# Side-chain requirements of a minibinder against a RelE/ParE family toxin

A surface that mixes hydrocarbon with charge poses a double problem: a binder must shield the nonpolar groups from water without leaving buried charges unpaired. The site studied here, on a type II toxin-antitoxin system RelE/ParE family toxin from Hyphomicrobiales, was of this kind, spanning a strand and two helices. All structures and outcomes described below were computed, and none rested on a binding measurement.

Target sequence: MKIEFTRAAIRDLQSLRQHIGGNDPMAARRVGERILQAVDIVRKNPGIGRLIDRDNVREWSIPGLPYVIPYRASKDQLEILRVFHVRRRRPDHWL

Starting minibinder: SEAEELRIEALMLLASFAFEDEGISAEEIAEILGMSLSEFREMVRIYKKRLKEYRESGKSPDGIYTPEEQKRDYEAAEKLEKELEELEQ

Predicted structure:
Amino acid sequence: MKIEFTRAAIRDLQSLRQHIGGNDPMAARRVGERILQAVDIVRKNPGIGRLIDRDNVREWSIPGLPYVIPYRASKDQLEILRVFHVRRRRPDHWL
Amino acid sequence: SEAEELRIEALMLLASFAFEDEGISAEEIAEILGMSLSEFREMVRIYKKRLKEYRESGKSPDGIYTPEEQKRDYEAAEKLEKELEELEQ
Repeated sequence: MKIEFTRAAIRDLQSLRQHIGGNDPMAARRVGERILQAVDIVRKNPGIGRLIDRDNVREWSIPGLPYVIPYRASKDQLEILRVFHVRRRRPDHWL
Repeated sequence: SEAEELRIEALMLLASFAFEDEGISAEEIAEILGMSLSEFREMVRIYKKRLKEYRESGKSPDGIYTPEEQKRDYEAAEKLEKELEELEQ
């Protein structure tokens, strides 16, 4: 299953990397690894996330981090829609 | 294709973040990505070439990158490439 990313997801990753400031320095050291592992988990188990929207959009909450990954899986493709902080409200509609 | 370009950019951002800020090795990153070391090194080379062309042309793919983001991403890719070269000895 091929992983694809939206432009919004890429901007989320850029912003996250630039603004990682940890309340816990040890947790901050592992954030990049944890996100990478979360994407891999979703690729291997595309049904693991909670179905949240009408267009087969699922959401995976990254364990131990305040980030979520909305995504859409099809037969050959995993599309990562965002990587964003749980305190941010979702837009009124997904992209 | 545009989709492949975005995929490479996203994977490289994640790889750079994991490598630079978390201190996990390039070998560990390659394993997580499901790539051989040579495949990962090739992806790094492609990404660096694209960043260089982007800077030289003055164009941003749809305004995704600032000049500061480009510089940081290029430097991170250089560090990854250097470690990958050391592993291939």

In the starting model, the first helix of the 89-residue binder lay across the site, supported by its second and fourth helices and nearby loops. Each variant was made from, and compared with, the best design so far, termed the incumbent.

## 1. Phe17Asn and Glu22Ile

Binder Phe17, in the first helix, rested against target Leu16, Arg17, Ile20, Val31 and Gly32, while loop residue Glu22 hydrogen-bonded to the backbone of target Arg30 and Val31. Introduced together, Phe17Asn and Glu22Ile severely compromised the predicted affinity. No reliable bound arrangement emerged. Losing either the ring or the hydrogen bonds could have been responsible, and the starting design was retained.

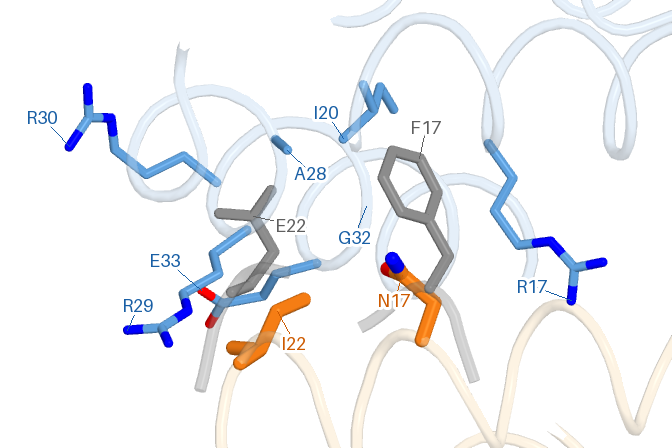
Phe17Asn and Glu22Ile, with old side chains gray, new ones orange, and target Arg17, Ile20, Ala28, Arg29, Arg30, Gly32 and Glu33 blue. Throughout, dashed lines are the polar contacts of just the one model drawn; the text goes by what most predictions agree on, which may be fewer bonds.

## 2. Ala18Phe

Ala18, in the binder's first helix, touched target Gly32. The computed verdict on Ala18Phe was a large gain in affinity, and this variant became the incumbent. The ring covered target Arg29, Gly32, Glu33 and Leu36, and binder Asp21 gained a salt bridge to target Arg29, although some peripheral contacts lapsed. Glycine leaves a hollow on a helix surface, which phenylalanine probably filled better than alanine.

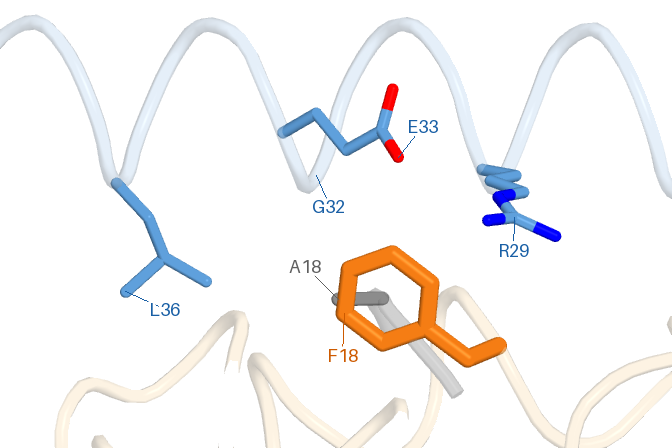
Ala18Phe beside target Arg29, Gly32, Glu33 and Leu36.

## 3. Leu13Lys

Midway along the first helix, binder Leu13 met target Ile10, Leu13 and Gln14. In the case of Leu13Lys, modelled binding became far worse, and the mutation was discarded. The binder could no longer be placed with confidence, plausibly because a charged amine is costly to bury among largely nonpolar neighbours.

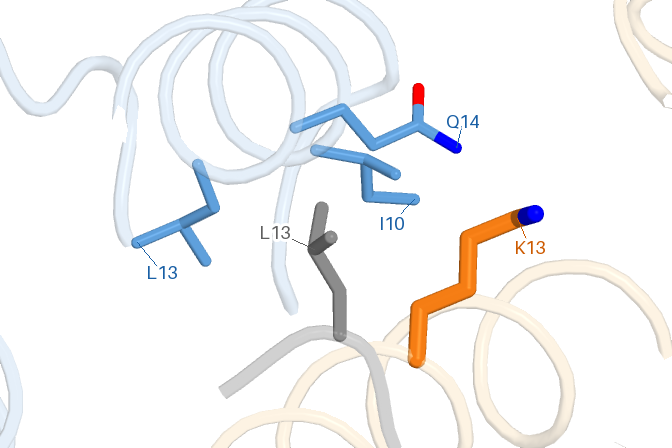
Binder Leu13Lys with target Ile10, Leu13 and Gln14.

## 4. Leu6Ala and Leu33Thr

Binder Leu6, in the first helix, contacted target Ile10, and Leu33, in the second, contacted target Leu36. When Leu6Ala and Leu33Thr were made, predicted binding fell sharply, so both leucines were kept. Ala6 only grazed target Phe5 and Ile10, and Thr33 scarcely reached target Leu36. Reduced hydrophobic burial was the likely cause, though the two contributions could not be separated.

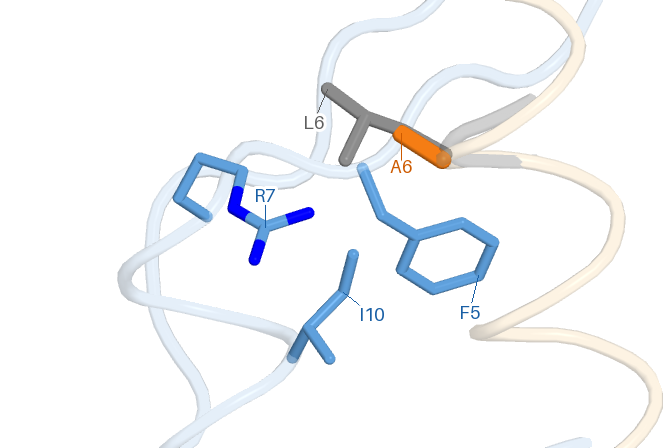
Leu6Ala with target Phe5, Arg7 and Ile10.

## 5. Ser16Ala and Phe17Ala

The backbone of binder Ser16 hydrogen-bonded to target Arg17, and the adjacent Phe17 sat between the two target helices. Placed in the binder, Ser16Ala and Phe17Ala gave a greatly weakened predicted affinity and were rejected. No dependable complex was obtained. Since alanine can still form backbone hydrogen bonds, suspicion fell mainly on the missing ring, although this pair did not isolate it.

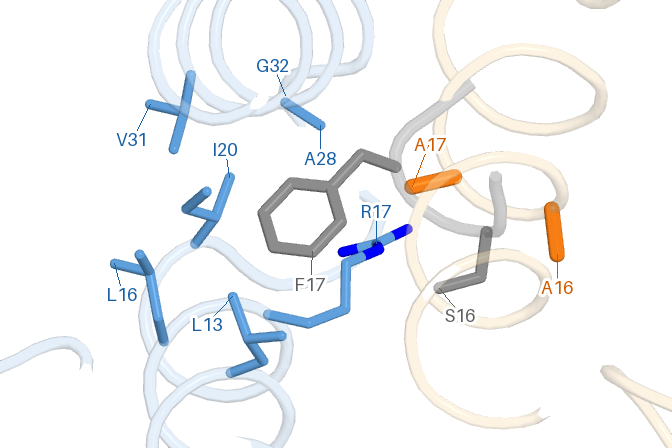
Phe17Ala and Ser16Ala, laid onto the earlier design's pose, with target Leu13, Leu16, Arg17, Ile20, Ala28, Val31 and Gly32.

## 6. Ala3Glu and Ile32Arg

Ala3, near the binder's amino terminus, brushed target Glu4, while Ile32, in the second helix, lay against target Glu33. Ala3Glu with Ile32Arg registered as a gain in predicted affinity, and both were carried forward. Arg32 formed a salt bridge with target Glu33, and binder Leu14 gained contact with target Phe5. These additions may have outweighed the like charges now facing each other: binder Glu3 near target Glu4, and binder Arg32 near target Arg29. Neither mutation could be credited alone.

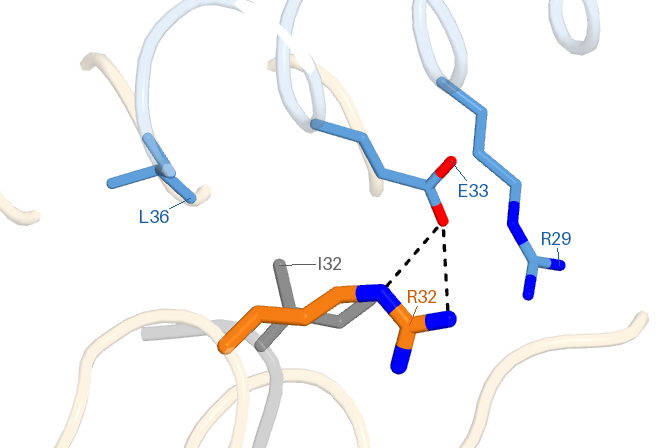
Ile32Arg with target Arg29, Glu33 and Leu36.

## 7. Glu9Ile and Ala10Gly

In the binder's first helix, Glu9 paired with target Arg7 and touched target Ile10, while Ala10 met target Phe5 and Ile10. With Glu9Ile and Ala10Gly, modelled binding improved, giving a new incumbent. Ile9 rested on target Ile10, whereas Gly10 made only glancing contacts. Binder Glu2 took up the salt bridge to target Arg7, and the binder's own Arg7 hydrogen-bonded to the backbone of target Ile3. A nonpolar partner for target Ile10, or a small settling of the helix, might have offset glycine's usual cost to helix stability.

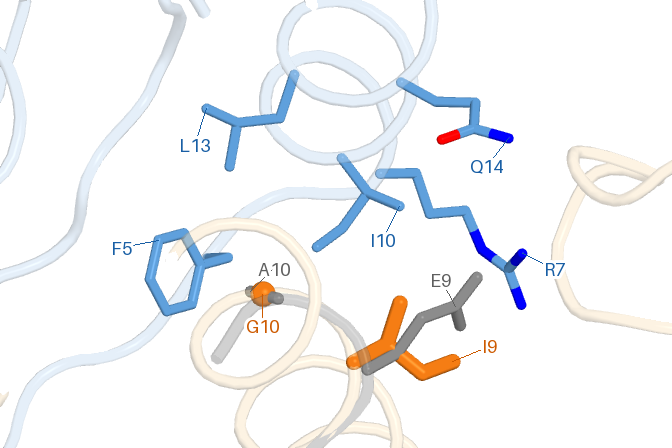
Ala10Gly and Glu9Ile with target Phe5, Arg7, Ile10, Leu13 and Gln14.

## 8. Phe17Ile and Glu20Asp

Binder Phe17 now occupied a pocket formed by target Leu16, Arg17, Ile20, Ala28, Val31, Gly32 and Ile35, while loop residue Glu20 skimmed target Gly22 and Pro25. Making Phe17Ile and Glu20Asp lowered predicted binding, and the incumbent stood. Ile17 reached only target Gly32 and Glu33, and Asp20 had no persistent partner. The shorter, branched isoleucine seemed unable to fill the pocket, though Asp20 may also have contributed.

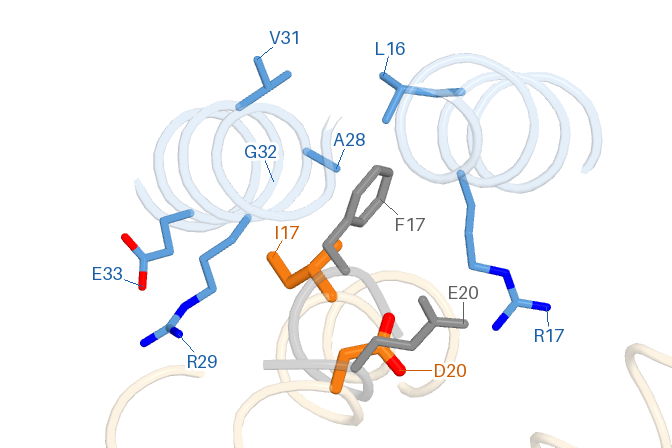
Phe17Ile and Glu20Asp with target Leu16, Arg17, Ala28, Arg29, Val31, Gly32 and Glu33.

## 9. Phe17Met

Phe17Met alone exchanged the binder's ring in that pocket for a flexible nonpolar chain. Its introduction strongly compromised the computed affinity, and it was not adopted. Met17 retained only target Arg17 and Gly32, losing the aliphatic lining. This single mutation suggested that hydrophobicity was insufficient without the breadth and rigidity of the ring.

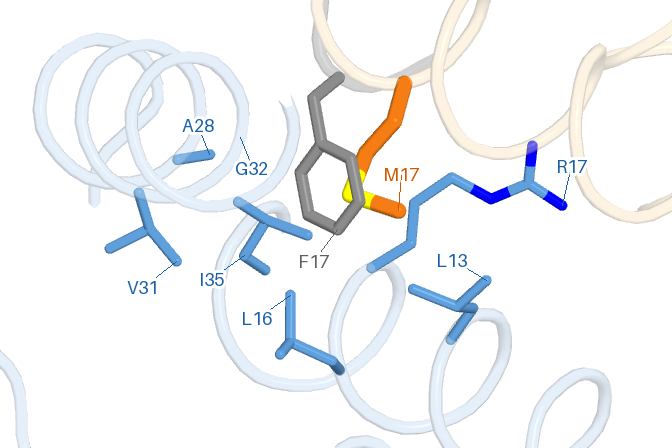
Phe17Met with target Leu13, Leu16, Arg17, Ala28, Val31, Gly32 and Ile35.

## 10. Pro61Phe and Tyr65Phe

In a binder loop, Pro61 lightly touched target Arg7, and Tyr65 lay at the margin of target Gln14 and Arg17. The prediction for Pro61Phe with Tyr65Phe was no real difference in affinity, leaving the incumbent in place. Phe61 settled against target Arg7 and Ile10, and Phe65 against target Gln14, but binder Asp62 lost its packing with target Arg7. Gains and losses may have cancelled.

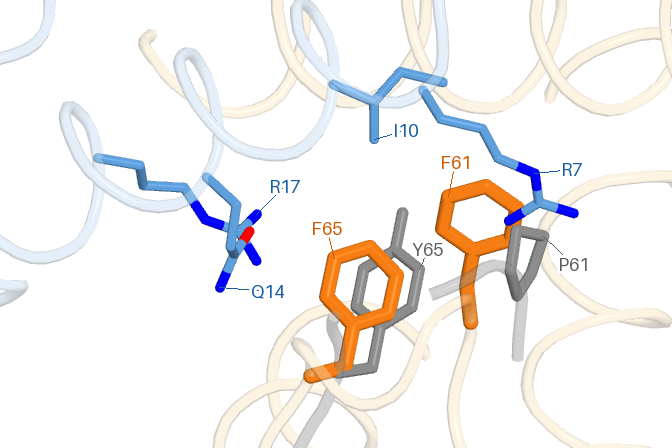
Tyr65Phe and Pro61Phe with target Arg7, Ile10, Gln14 and Arg17.

## 11. Gly23Asp

Gly23, in the loop after the binder's first helix, was just within reach of target Arg29. As for Gly23Asp, modelled binding stayed about where it was, and glycine was retained. Asp23 remained equally marginal and formed no salt bridge, suggesting that mere proximity to an opposite charge offered little.

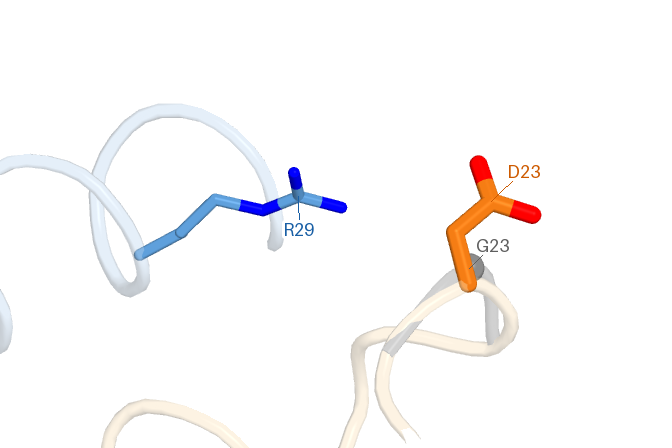
Gly23Asp with target Arg29.

## 12. Phe18Leu and Arg32Leu

Binder Phe18 covered the surface around target Gly32, and binder Arg32 paired with target Glu33. When Phe18Leu and Arg32Leu were made, predicted binding dropped steeply, and neither was kept. Leu18 held target Arg29 and Gly32 but lost Glu33 and Leu36. Binder Leu32 reached target Leu36, which apparently could not compensate for the combined loss of ring and salt bridge.

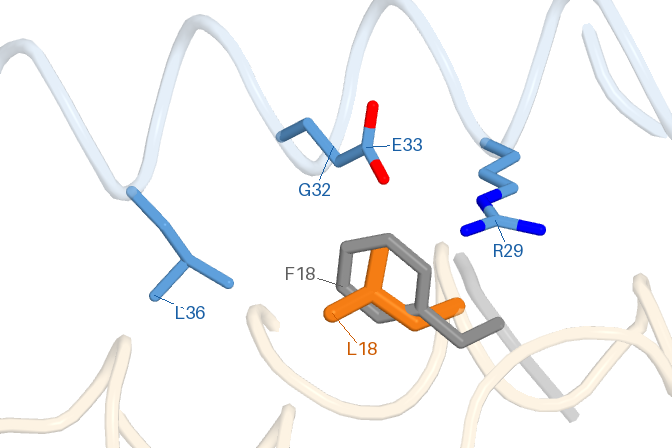
Phe18Leu with target Arg29, Gly32, Glu33 and Leu36.

## 13. Asp62Tyr

Binder loop residue Asp62 lay against target Arg7 and Arg11, forming a salt bridge with the former. Introduced into the binder, Asp62Tyr roughly conserved the predicted affinity and did not displace the incumbent. Tyr62 leaned on target Arg7, while the backbone of binder Ile64 lost its hydrogen bond to target Gln14. Aromatic contact with arginine may have substituted for the ion pair.

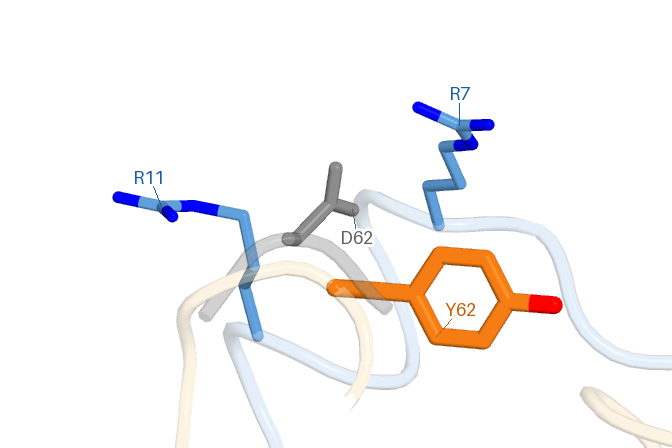
Asp62Tyr with target Arg7 and Arg11.

## 14. Leu6Thr

In the incumbent, first-helix Leu6 rested on target Arg7. The computed assessment of Leu6Thr was a loss in affinity, so leucine stayed. Thr6 instead contacted target Phe5 and Ile10, and contacts alone did not explain the decline. Threonine, like the alanine tried earlier, offers less nonpolar surface, which may have mattered.

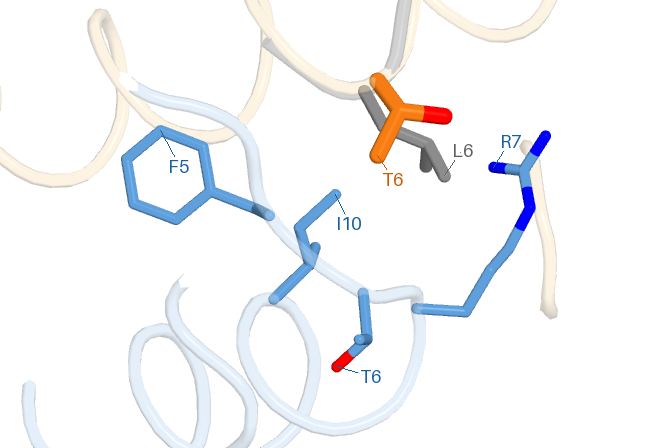
Leu6Thr with target Phe5, Thr6, Arg7 and Ile10.

## 15. Ser16Ile and Phe17Met

Binder Ser16 touched and hydrogen-bonded to target Arg17, beside the pocket holding binder Phe17. In the case of Ser16Ile with Phe17Met, modelled binding became much worse, and the pair was dropped. Ile16 lost the hydrogen bond, Met17 kept only target Arg17, and binder Asp21 lost its salt bridge to target Arg29. A new bridge from binder Glu20 to target Arg17 brought no rescue. Given variant 9, methionine could have accounted for the loss by itself.

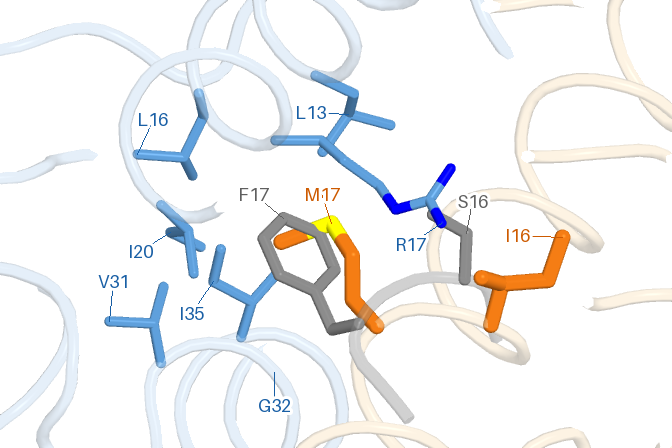
Phe17Met and Ser16Ile with target Leu13, Leu16, Arg17, Ile20, Val31, Gly32 and Ile35.

## 16. Arg7Ile

Binder Arg7 extended from the first helix to the target strand, touching Lys2 and Ile3 and hydrogen-bonding to the latter's backbone. Making Arg7Ile reduced predicted binding, and arginine was retained. Ile7 contacted target Lys2 and Glu4, but the hydrogen bond disappeared, as did the salt bridge from binder Glu4 to target Lys2. The strand edge probably favoured a long hydrogen-bond donor.

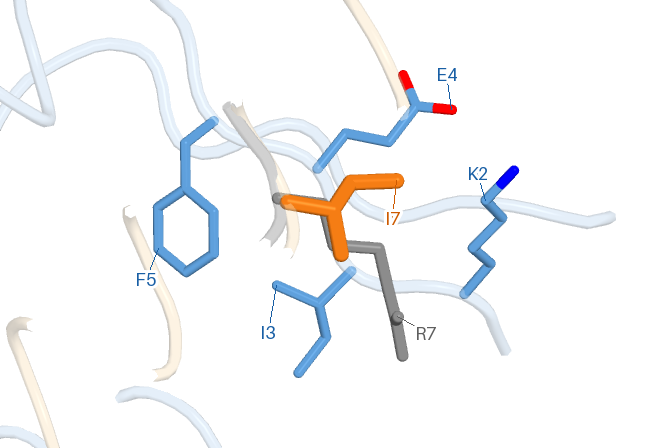
Binder Arg7Ile with target Lys2, Ile3, Glu4 and Phe5.

## 17. Leu11Val and Leu14Trp

Leu11 and Leu14 of the binder's first helix shared target Phe5, with Leu14 also meeting target Leu13, Ile35 and Leu36. Introduced together, Leu11Val and Leu14Trp severely compromised the predicted affinity and were rejected. No trustworthy binding geometry remained. Tryptophan may have overfilled a space suited to leucine, or valine may have fallen short of target Phe5.

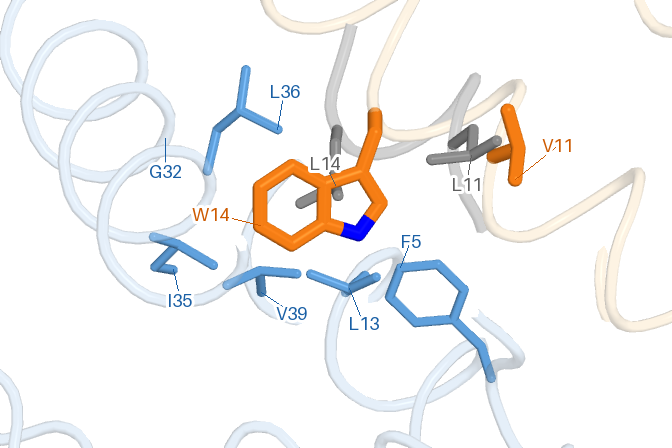
Leu14Trp and Leu11Val with target Phe5, Leu13, Gly32, Ile35, Leu36 and Val39.

## The resulting design and the preferences of the site

The best design overall was variant 7, which carried Ala3Glu, Glu9Ile, Ala10Gly, Ala18Phe and Ile32Arg. Its interface was modelled with confidence, and its predicted binding far exceeded that of the starting design.

Final sequence: SEEEELRIIGLMLLASFFFEDEGISAEEIAERLGMSLSEFREMVRIYKKRLKEYRESGKSPDGIYTPEEQKRDYEAAEKLEKELEELEQ

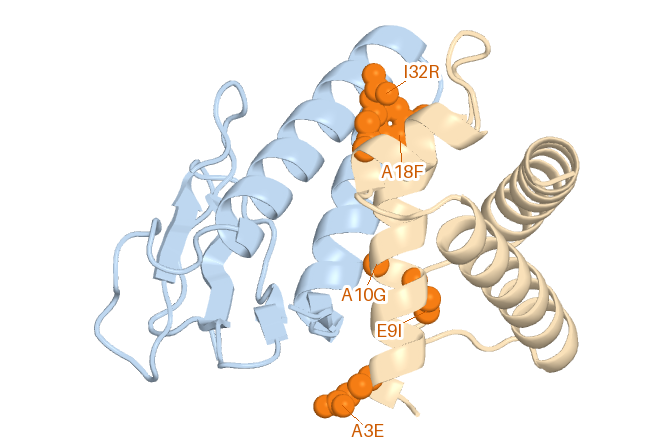
The whole final complex, with the target pale blue, the binder pale orange and side chains differing from the start as orange spheres.

The predictions favoured a binder helix with adjacent phenylalanines: Phe17 between the target helices, and Phe18 over target Gly32 and Leu36. Leucines at binder positions 6, 11, 13, 14 and 33 extended this nonpolar face, although 11, 14 and 33 were tested only in double mutants. Ile9 and Gly10 were favoured as a pair.

At the rim, the models preferred binder Arg7 donating a hydrogen bond to the target strand, and Arg32, introduced alongside Glu3, facing target Glu33. Binder loop positions 23, 61, 62 and 65 tolerated the mutations tried without benefit. The predictions argued against replacing the ring at binder position 17, even with another hydrophobic group, against placing lysine at 13, and against shortening or greatly enlarging the interface leucines.